# Designing a nanobody against fmp46

The target was the putative mitochondrial redox protein fmp46 from Schizosaccharomyces, or possibly one domain of it: MFGLTTKRILTLFTKKRQTLVEQKLTEYMIAGEKTDNQMLHFKLQVETATPTLDQLNIMLSNIGKDKSDLLVAGATSIEDALTKYQHDNQLFRRPCLVDWDKGKVSPYSILLQTRDFSKLL

The starting nanobody, numbered sequentially rather than by an antibody scheme: EVQLVESGGGVVQPGGSLRLSCVASRITVSRYPMAWYRQTPGNQRDWLATIYIDGGTDYADSVKGRFTVSRDNAKNTVYLQMNSLRPEDTALYYCRDELYDYWGQGTLVTVSS

Predicted complex (target, then binder):
């Protein structure tokens, strides 16, 4: 049963100058966007800018307070993550995949866990 | 501050072997994908091998079957075992943290007859 009027939105936050692993991940996600499978029907936004504060707050809330370090390096809490990020937005850890409709945040440690990306979709 | 220190480079004859080491400080090598690159003068750094967080590995076609990446988590060290070396393998070899884009200073490998 569809809960959406359009394709669900996935954002892949990645670096402008990608490593090979990031390129392979990006290529895999692009290929998934083009599939004609209703269960995998999504629009991919590949974003090289760091998230807005509103985006980051949503991401921190969804990943959980005990996992803030996975989004912002060295963070010990959501508040600490936001403070550190405002001081230095390069502390944001990439790659990071966000499904905004489901509130699912997949940090670098999940995305780069293995060379086999098939489990991410 | 994060530091990656490569060692083990040297001069070797074609067909020879070397093992490179990359000792990390201030990061834990098992928490990030770690990679080896090489660079010849006037060229960009070329990717060679990656070891993923789960220990799985991947290689560039030019070195597949000859090079092996591994790590020792207790020593916080990543290795590159290079076998069947060729003159075209002559380069400065770097290890890299694939998350934060930290690089070592490099270790020179010269393969000459």
């Amino acid at each position: 049963m569809f809960g959406l009027t359009t394709k669900r939105i996935l954002t892949l936050f990645t670096k402008k100058r990608q490593t090979l692993v990031e390129q392979k991940l990006t290529e895999y996600m692009i290929a998934g966007e083009k599939t004609d499978n209703q269960m995998l029907h999504f629009k991919l936004q590949v974003e090289t800018a760091t998230p807005t504060l509103d985006q980051l707050n949503i991401m921190l809330s969804n990943i959980g307070k005990d996992k803030s370090d996975l989004l912002v390096a060295g963070a010990t809490s959501i508040e600490d993550a936001l403070t550190k990020y405002q001081h230095d937005n390069q502390l944001f850890r990439r790659p990071c995949l966000v499904d905004w409709d489901k509130g699912k945040v997949s940090p670098y440690s999940i995305l780069l866990q293995t060379r086999d990306f098939s489990k991410l979709l | 501050e994060v530091q990656l220190v490569e060692s083990g480079g040297g001069v070797v004859q074609p067909g020879g072997s070397l093992r490179l080491s990359c000792v990390a400080s201030r990061i834990t090598v098992s928490r990030y994908p770690m990679a080896w690159y090489r660079q010849t003068p006037g060229n960009q750094r070329d990717w060679l091998a990656t070891i993923y967080i789960d220990g799985g590995t991947d290689y560039a076609d030019s070195v597949k079957g000859r090079f092996t990446v591994s790590r020792d988590n207790a020593k916080n060290t990543v290795y590159l075992q290079m076998n069947s070396l060729r003159p075209e393998d002559t380069a400065l070899y770097y290890c890299r943290d694939e998350l934060y884009d930290y690089w070592g200073q490099g270790t020179l490998v010269t393969v000459s007859s």

All structures and changes in binding described here were computed, and none was confirmed by measurement.

Design 1. Under p.Gly56Leu, predicted affinity for the target fell sharply. Gly56, in the binder's CDR2, had made no lasting contact with the target, yet with leucine there the nanobody could no longer be placed reliably. A bulky, greasy side chain may have been hard to fit beside the target's polar Thr114 and Arg115.

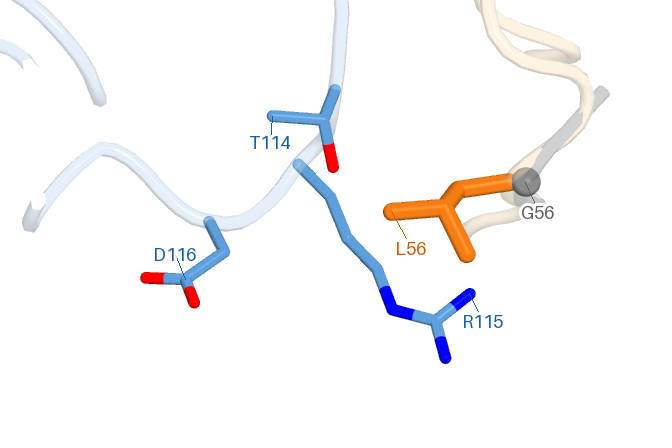
p.Gly56Leu overlaid on the parent's pose near target Thr114, Arg115 and Asp116, with the old residue in gray, the new one in orange and target residues in blue. The close-ups each come from a single predicted structure, whose polar contacts are dashed; a bond that most other predictions lack is treated as absent in the text.

Design 2. The pair p.Asp58Val + p.Tyr100Ser yielded a binder predicted to grip the target far less firmly than the parent. Asp58 in CDR2 had formed a salt bridge with target Lys24, while Tyr100 in CDR3 had rested against target Ala73 and Arg93 and hydrogen-bonded to the latter. No convincing complex emerged. The lost charge, the lost ring or both could have been responsible.

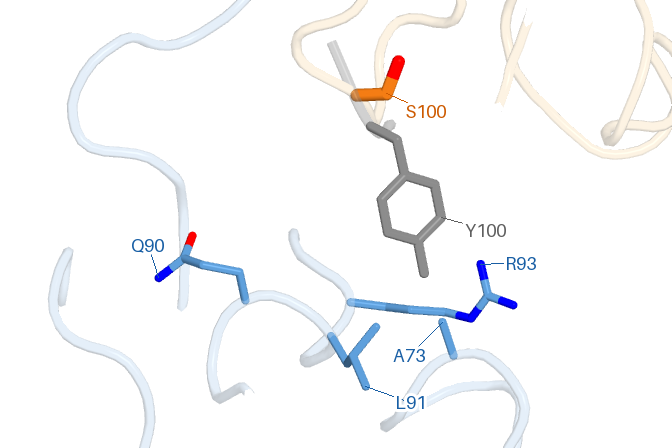
p.Tyr100Ser overlaid on the parent's pose, with target Ala73, Gln90, Leu91 and Arg93.

Design 3. With p.Tyr52Asn, the binder was expected to bind much less avidly. The CDR2 tyrosine had lain against target Val21, Thr114 and Arg115, linking two distant stretches of the target's sequence. Asparagine, smaller and more polar, probably could not cover that surface, and the binding position became uncertain.

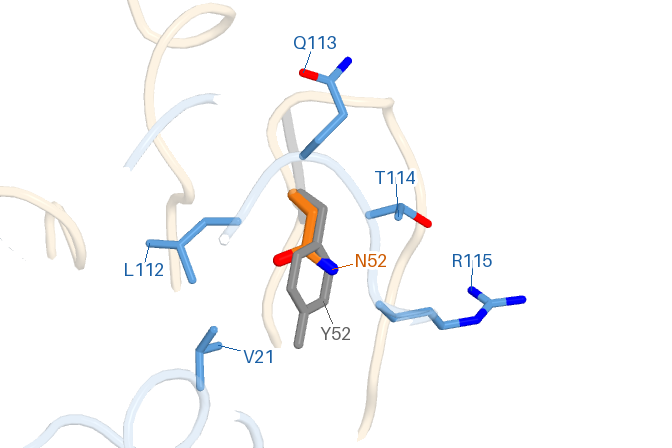
p.Tyr52Asn overlaid on the parent's pose, with target Val21 and Leu112 through Arg115.

Design 4. Under p.Gly56Ser, predicted affinity rose substantially. Where glycine had offered no steady contact, serine hydrogen-bonded to target Thr114 and to the backbone of Arg115, and also nestled against that arginine. Taken with the leucine result, this suggested room for a small side chain able to pair with the loop's polar groups. This design became the parent.

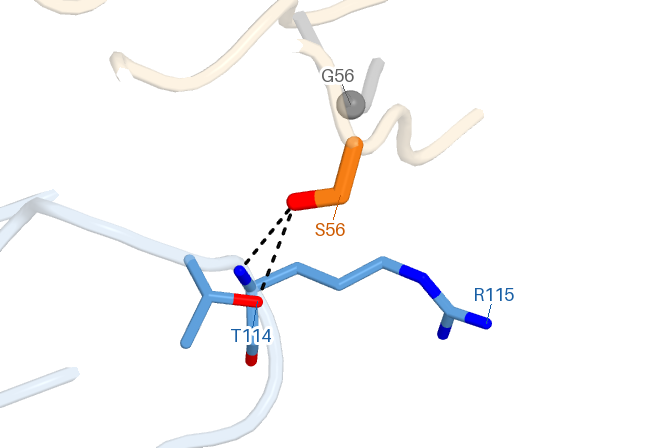
p.Gly56Ser beside target Thr114 and Arg115.

Design 5. Combining p.Thr57Glu + p.Tyr100Gln gave a binder predicted to hold the target more firmly than the parent. Glu57 in CDR2 kept the backbone hydrogen bond that threonine had made to target Arg115. Gln100 gave up the tyrosine's bond to target Arg93 and found no regular partner, while the binder's Glu98 gained a hydrogen bond to the backbone of target Val21. An acid near Arg115 may have helped, but neither substitution was tested alone. Both were carried forward.

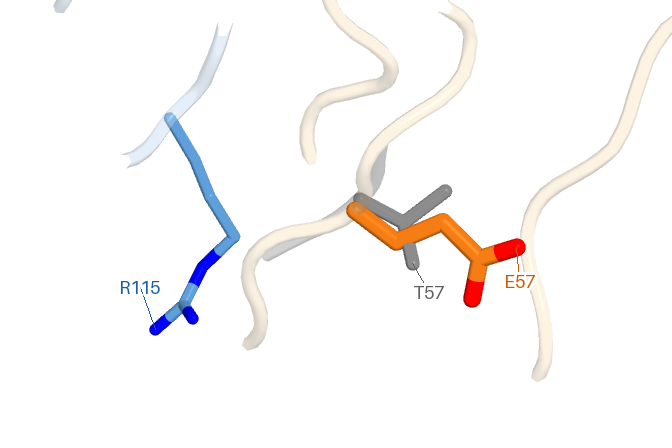
p.Thr57Glu beside target Arg115.

Design 6. With p.Arg31Lys + p.Pro33Ser, modelled binding was far weaker. In CDR1, Arg31 had only grazed target Tyr108, whereas Pro33 had sat against target Val21 and Leu112. The variant had no dependable docked position. Replacing a rigid, nonpolar ring with serine at this hydrophobic spot seemed the likelier cause, although the pair did not separate the effects.

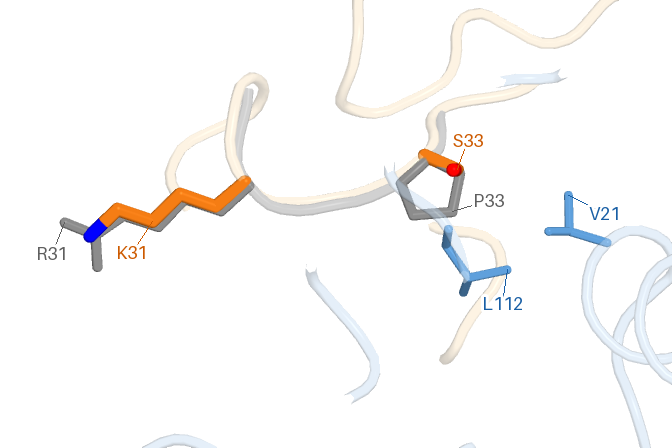
p.Arg31Lys + p.Pro33Ser overlaid on the parent's pose, with target Val21 and Leu112.

Design 7. Under p.Leu99Ser, computed affinity dropped steeply. Leu99 in CDR3 had leaned on target Tyr108 and made a backbone hydrogen bond to target Lys15. Serine could in principle keep the backbone bond, so the lack of a credible complex pointed to the loss of leucine's hydrophobic bulk.

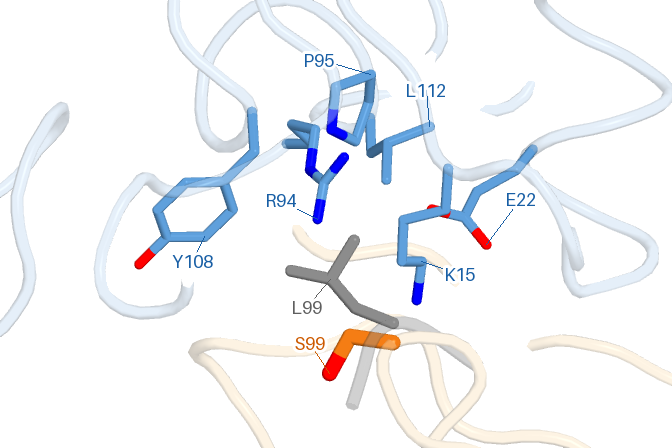
p.Leu99Ser overlaid on the parent's pose, with target Lys15, Glu22, Arg94, Pro95, Tyr108 and Leu112.

Design 8. The substitution p.Ile53Pro produced a binder predicted to grip more firmly than the parent. Ile53 in CDR2 had touched target Ser109, Leu112 and Gln113, with a backbone-to-backbone hydrogen bond to Gln113; proline kept only the packing against Gln113. The binder's Tyr52 traded contact with target Phe117 for Gln113, and its Glu98 gained a hydrogen bond to target Thr19. The contacts alone did not explain the gain, though proline may have stiffened CDR2 in a useful shape. This became the new parent.

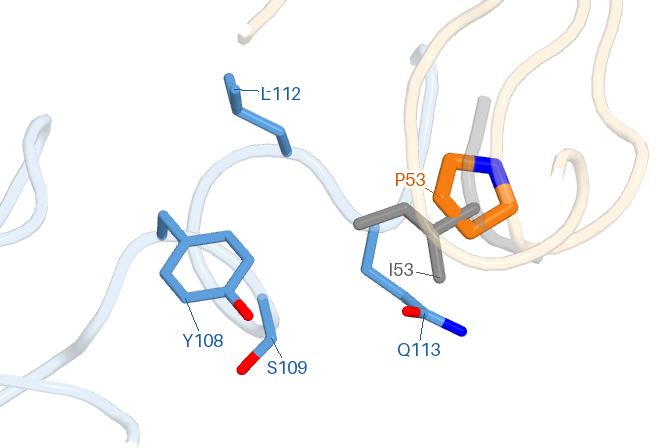
p.Ile53Pro with target Tyr108, Ser109, Leu112 and Gln113.

Design 9. With p.Arg31Asp, the binder was expected to bind about as well as before. Arginine's glancing touch on target Tyr108 disappeared, as did the packing of the neighboring binder residue Tyr32 on that ring. Since even a charge reversal made little difference, position 31 appeared to lie at the edge of the interface. The parent was kept.

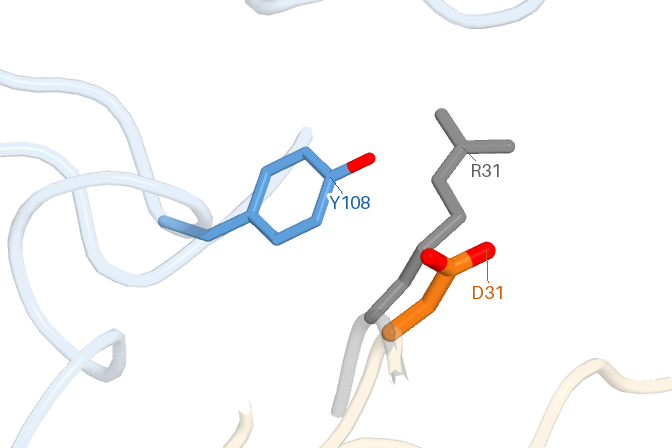
p.Arg31Asp near target Tyr108.

Design 10. Under p.Glu98Leu, predicted affinity fell a long way. Glu98 in CDR3 had hydrogen-bonded to target Thr19 and to the backbone of Leu20 and Val21, while also resting on Val21. These target residues lie where a loop enters a helix, a place where exposed backbone amides often welcome a carboxylate. Leucine's side chain could accept no hydrogen bonds, which may be why no reliable complex formed in the model.

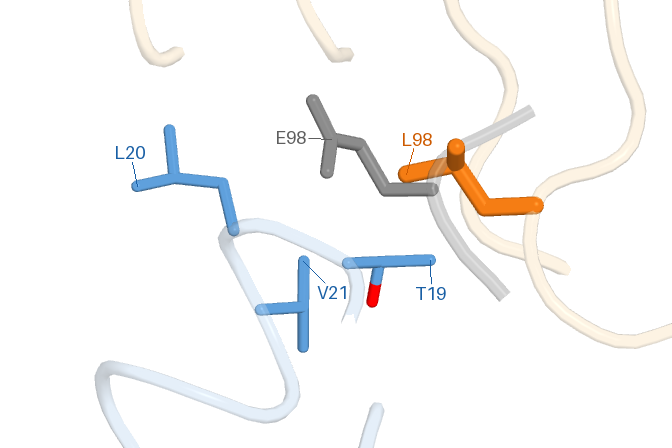
p.Glu98Leu with target Thr19, Leu20 and Val21.

Design 11. The change p.Asp101Gln yielded a binder predicted to grip much less firmly than the parent. Asp101 in CDR3 had sat against target Thr19; glutamine merely brushed target Lys15, and the nanobody shifted on the target. Binder Tyr32 lost its contact with target Tyr108, Glu98 lost a hydrogen bond to target Thr19, and Asp58 lost a salt bridge it had by then formed with target Arg115. The short acid may have helped keep the whole interface aligned.

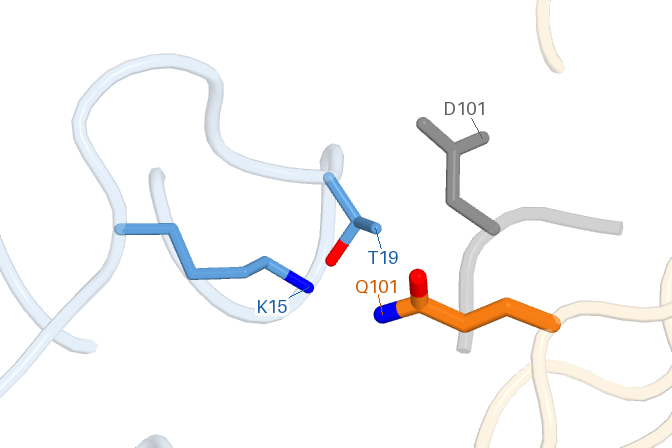
p.Asp101Gln with target Lys15 and Thr19.

Design 12. With p.Arg31Leu, modelled binding stayed roughly where it was. Like aspartate, leucine made no steady target contact, and binder Tyr32 again came away from target Tyr108. Tolerance of both an acid and a hydrophobic residue here strengthened the suspicion that p.Pro33Ser had caused the loss in design 6. The parent stayed in place.

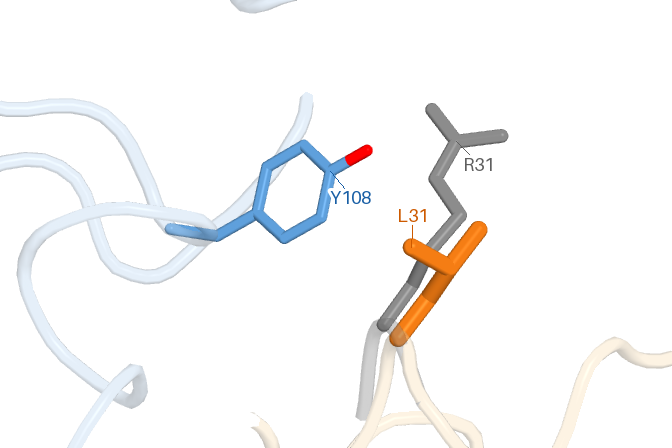
p.Arg31Leu near target Tyr108.

Design 13. Under p.Pro53Asp + p.Leu99Lys, computed affinity went down sharply. Binder Pro53 had packed against target Gln113, and Leu99 against target Tyr108 and Leu112, in addition to its backbone bond to Lys15. The variant could not be docked with any certainty. A charge on that hydrophobic patch would plausibly be costly, in line with the serine result at position 99, but removing the proline may also have contributed.

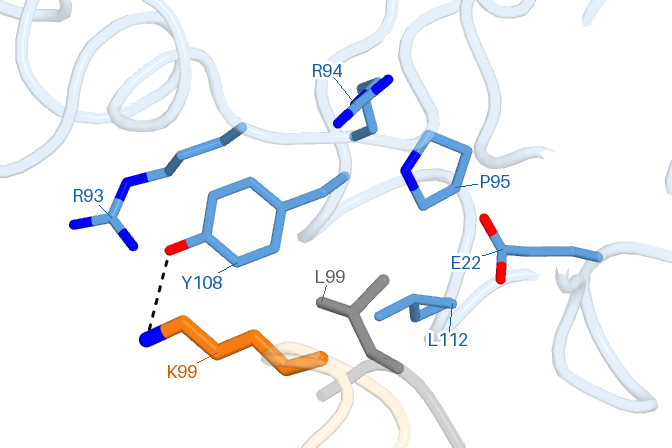
p.Leu99Lys with target Glu22, Arg93, Arg94, Pro95, Tyr108 and Leu112.

Design 14. Introducing p.Glu98Phe gave a binder predicted to hold on far less firmly than the parent, with no trustworthy binding position. Like leucine, phenylalanine had no way to replace glutamate's side-chain hydrogen bonds around target Thr19, Leu20 and Val21. Two different nonpolar residues had now fared alike, suggesting that this site depended on polar pairing more than on bulk.

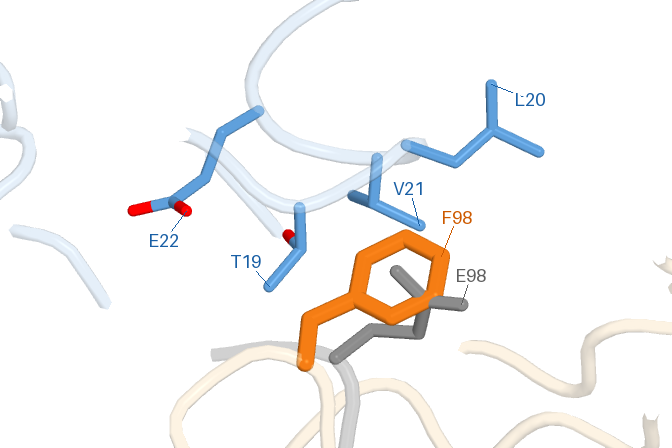
p.Glu98Phe overlaid on the parent's pose, with target Thr19 through Glu22.

Design 15. With p.Asp58Ala, the binder was expected to bind much less avidly. In the parent, Asp58 had formed salt bridges with target Lys24 and Arg115. Alanine removed the carboxylate without adding bulk, and the modelled complex became unreliable. This single substitution pointed to the charge itself, and suggested that losing Asp58 could have been enough to explain design 2.

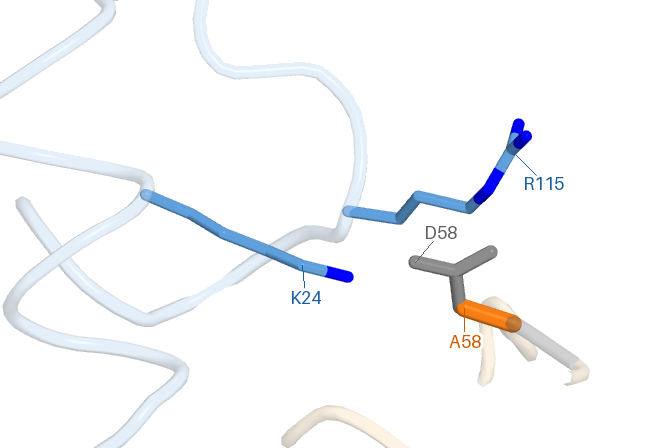
p.Asp58Ala overlaid on the parent's pose, with target Lys24 and Arg115.

Design 16. Under p.Tyr52Arg + p.Asp54Ser, predicted affinity declined steeply. Binder Tyr52 had covered target Val21, Gln113, Thr114 and Arg115. Its neighbor Asp54 had packed against target Gln113 and Thr114, bonding backbone to backbone with the first and hydrogen-bonding to the second. No clear binding mode remained. Losing the aromatic ring, as in design 3, and placing a positive charge near Arg115 were plausible causes, but serine's share could not be separated.

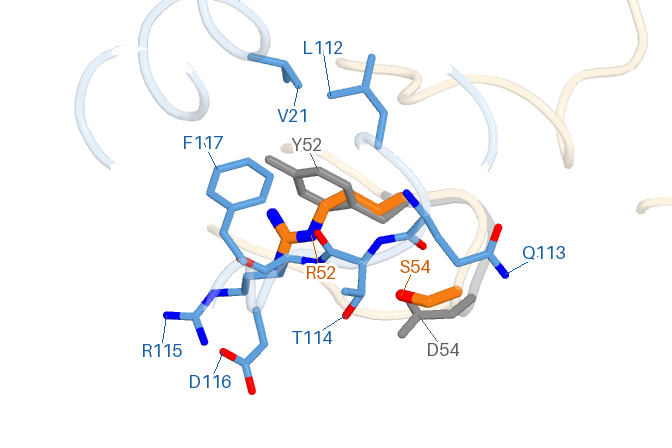
p.Tyr52Arg + p.Asp54Ser overlaid on the parent's pose, with target Val21 and Leu112 through Phe117.

Design 17. The pair p.Asp54Glu + p.Asp58Leu yielded a binder predicted to grip far less firmly than the parent, and its placement was uncertain. Glutamate kept the charge at position 54 but lengthened a side chain that had fitted against target Gln113 and Thr114. Leucine at 58 could not form salt bridges with target Lys24 and Arg115. Given the alanine result, that loss may have sufficed, leaving the effect of Glu54 unknown.

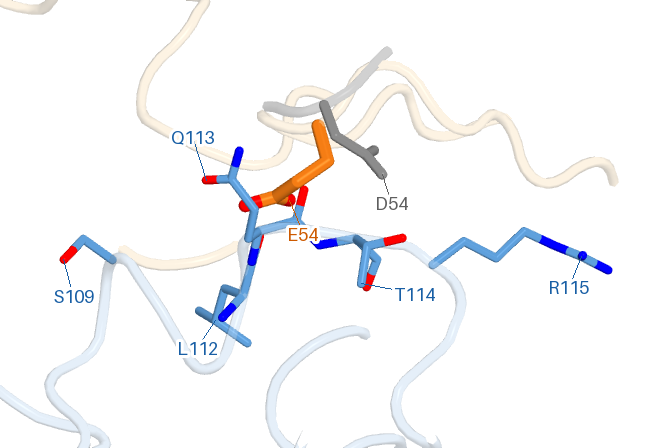
p.Asp54Glu overlaid on the parent's pose, with target Ser109 and Leu112 through Arg115.

The best design overall was design 8, carrying p.Ile53Pro + p.Gly56Ser + p.Thr57Glu + p.Tyr100Gln. It was predicted to bind far better than the starting nanobody, with a confidently modelled interface.

Its sequence was: EVQLVESGGGVVQPGGSLRLSCVASRITVSRYPMAWYRQTPGNQRDWLATIYPDGSEDYADSVKGRFTVSRDNAKNTVYLQMNSLRPEDTALYYCRDELQDYWGQGTLVTVSS

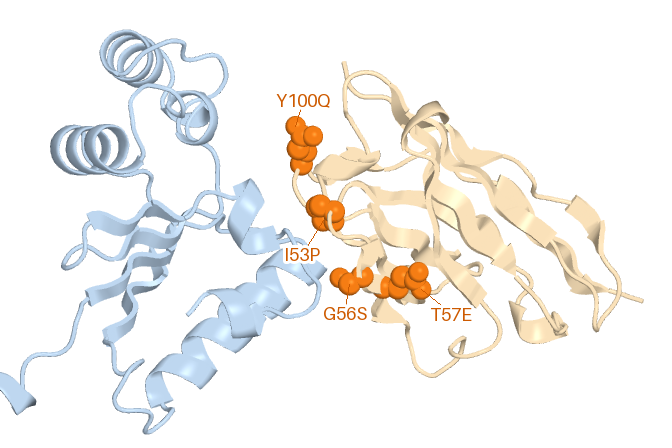
The final complex, with the target in pale blue, the binder in pale orange and the side chains that differ from the start as orange spheres.

Along the target loop from Gln113 to Arg115, the predictions favored a CDR2 with aromatic Tyr52, which also reached target Val21, rigid Pro53 and small, polar Ser56. An acid at binder position 58, paired with target Lys24 and Arg115, appeared essential. Binder Asp54 and Glu57 also hydrogen-bonded to this loop, although neither position was varied alone.

Around target Thr19 to Val21, the predictions favored Glu98 as a hydrogen-bond acceptor, with Asp101 close by against Thr19. The target's Val21, Tyr108 and Leu112 suited nonpolar partners, chiefly binder Leu99 and probably Pro33. Binder position 31 was permissive, and the tyrosine at 100 was dispensable, at least alongside Glu57.

The changes to avoid, by these predictions, were removing the acids at binder positions 58, 98 or 101, putting a bulky hydrophobic residue at 56, and replacing Tyr52, Leu99 or probably Pro33 with small polar or charged side chains.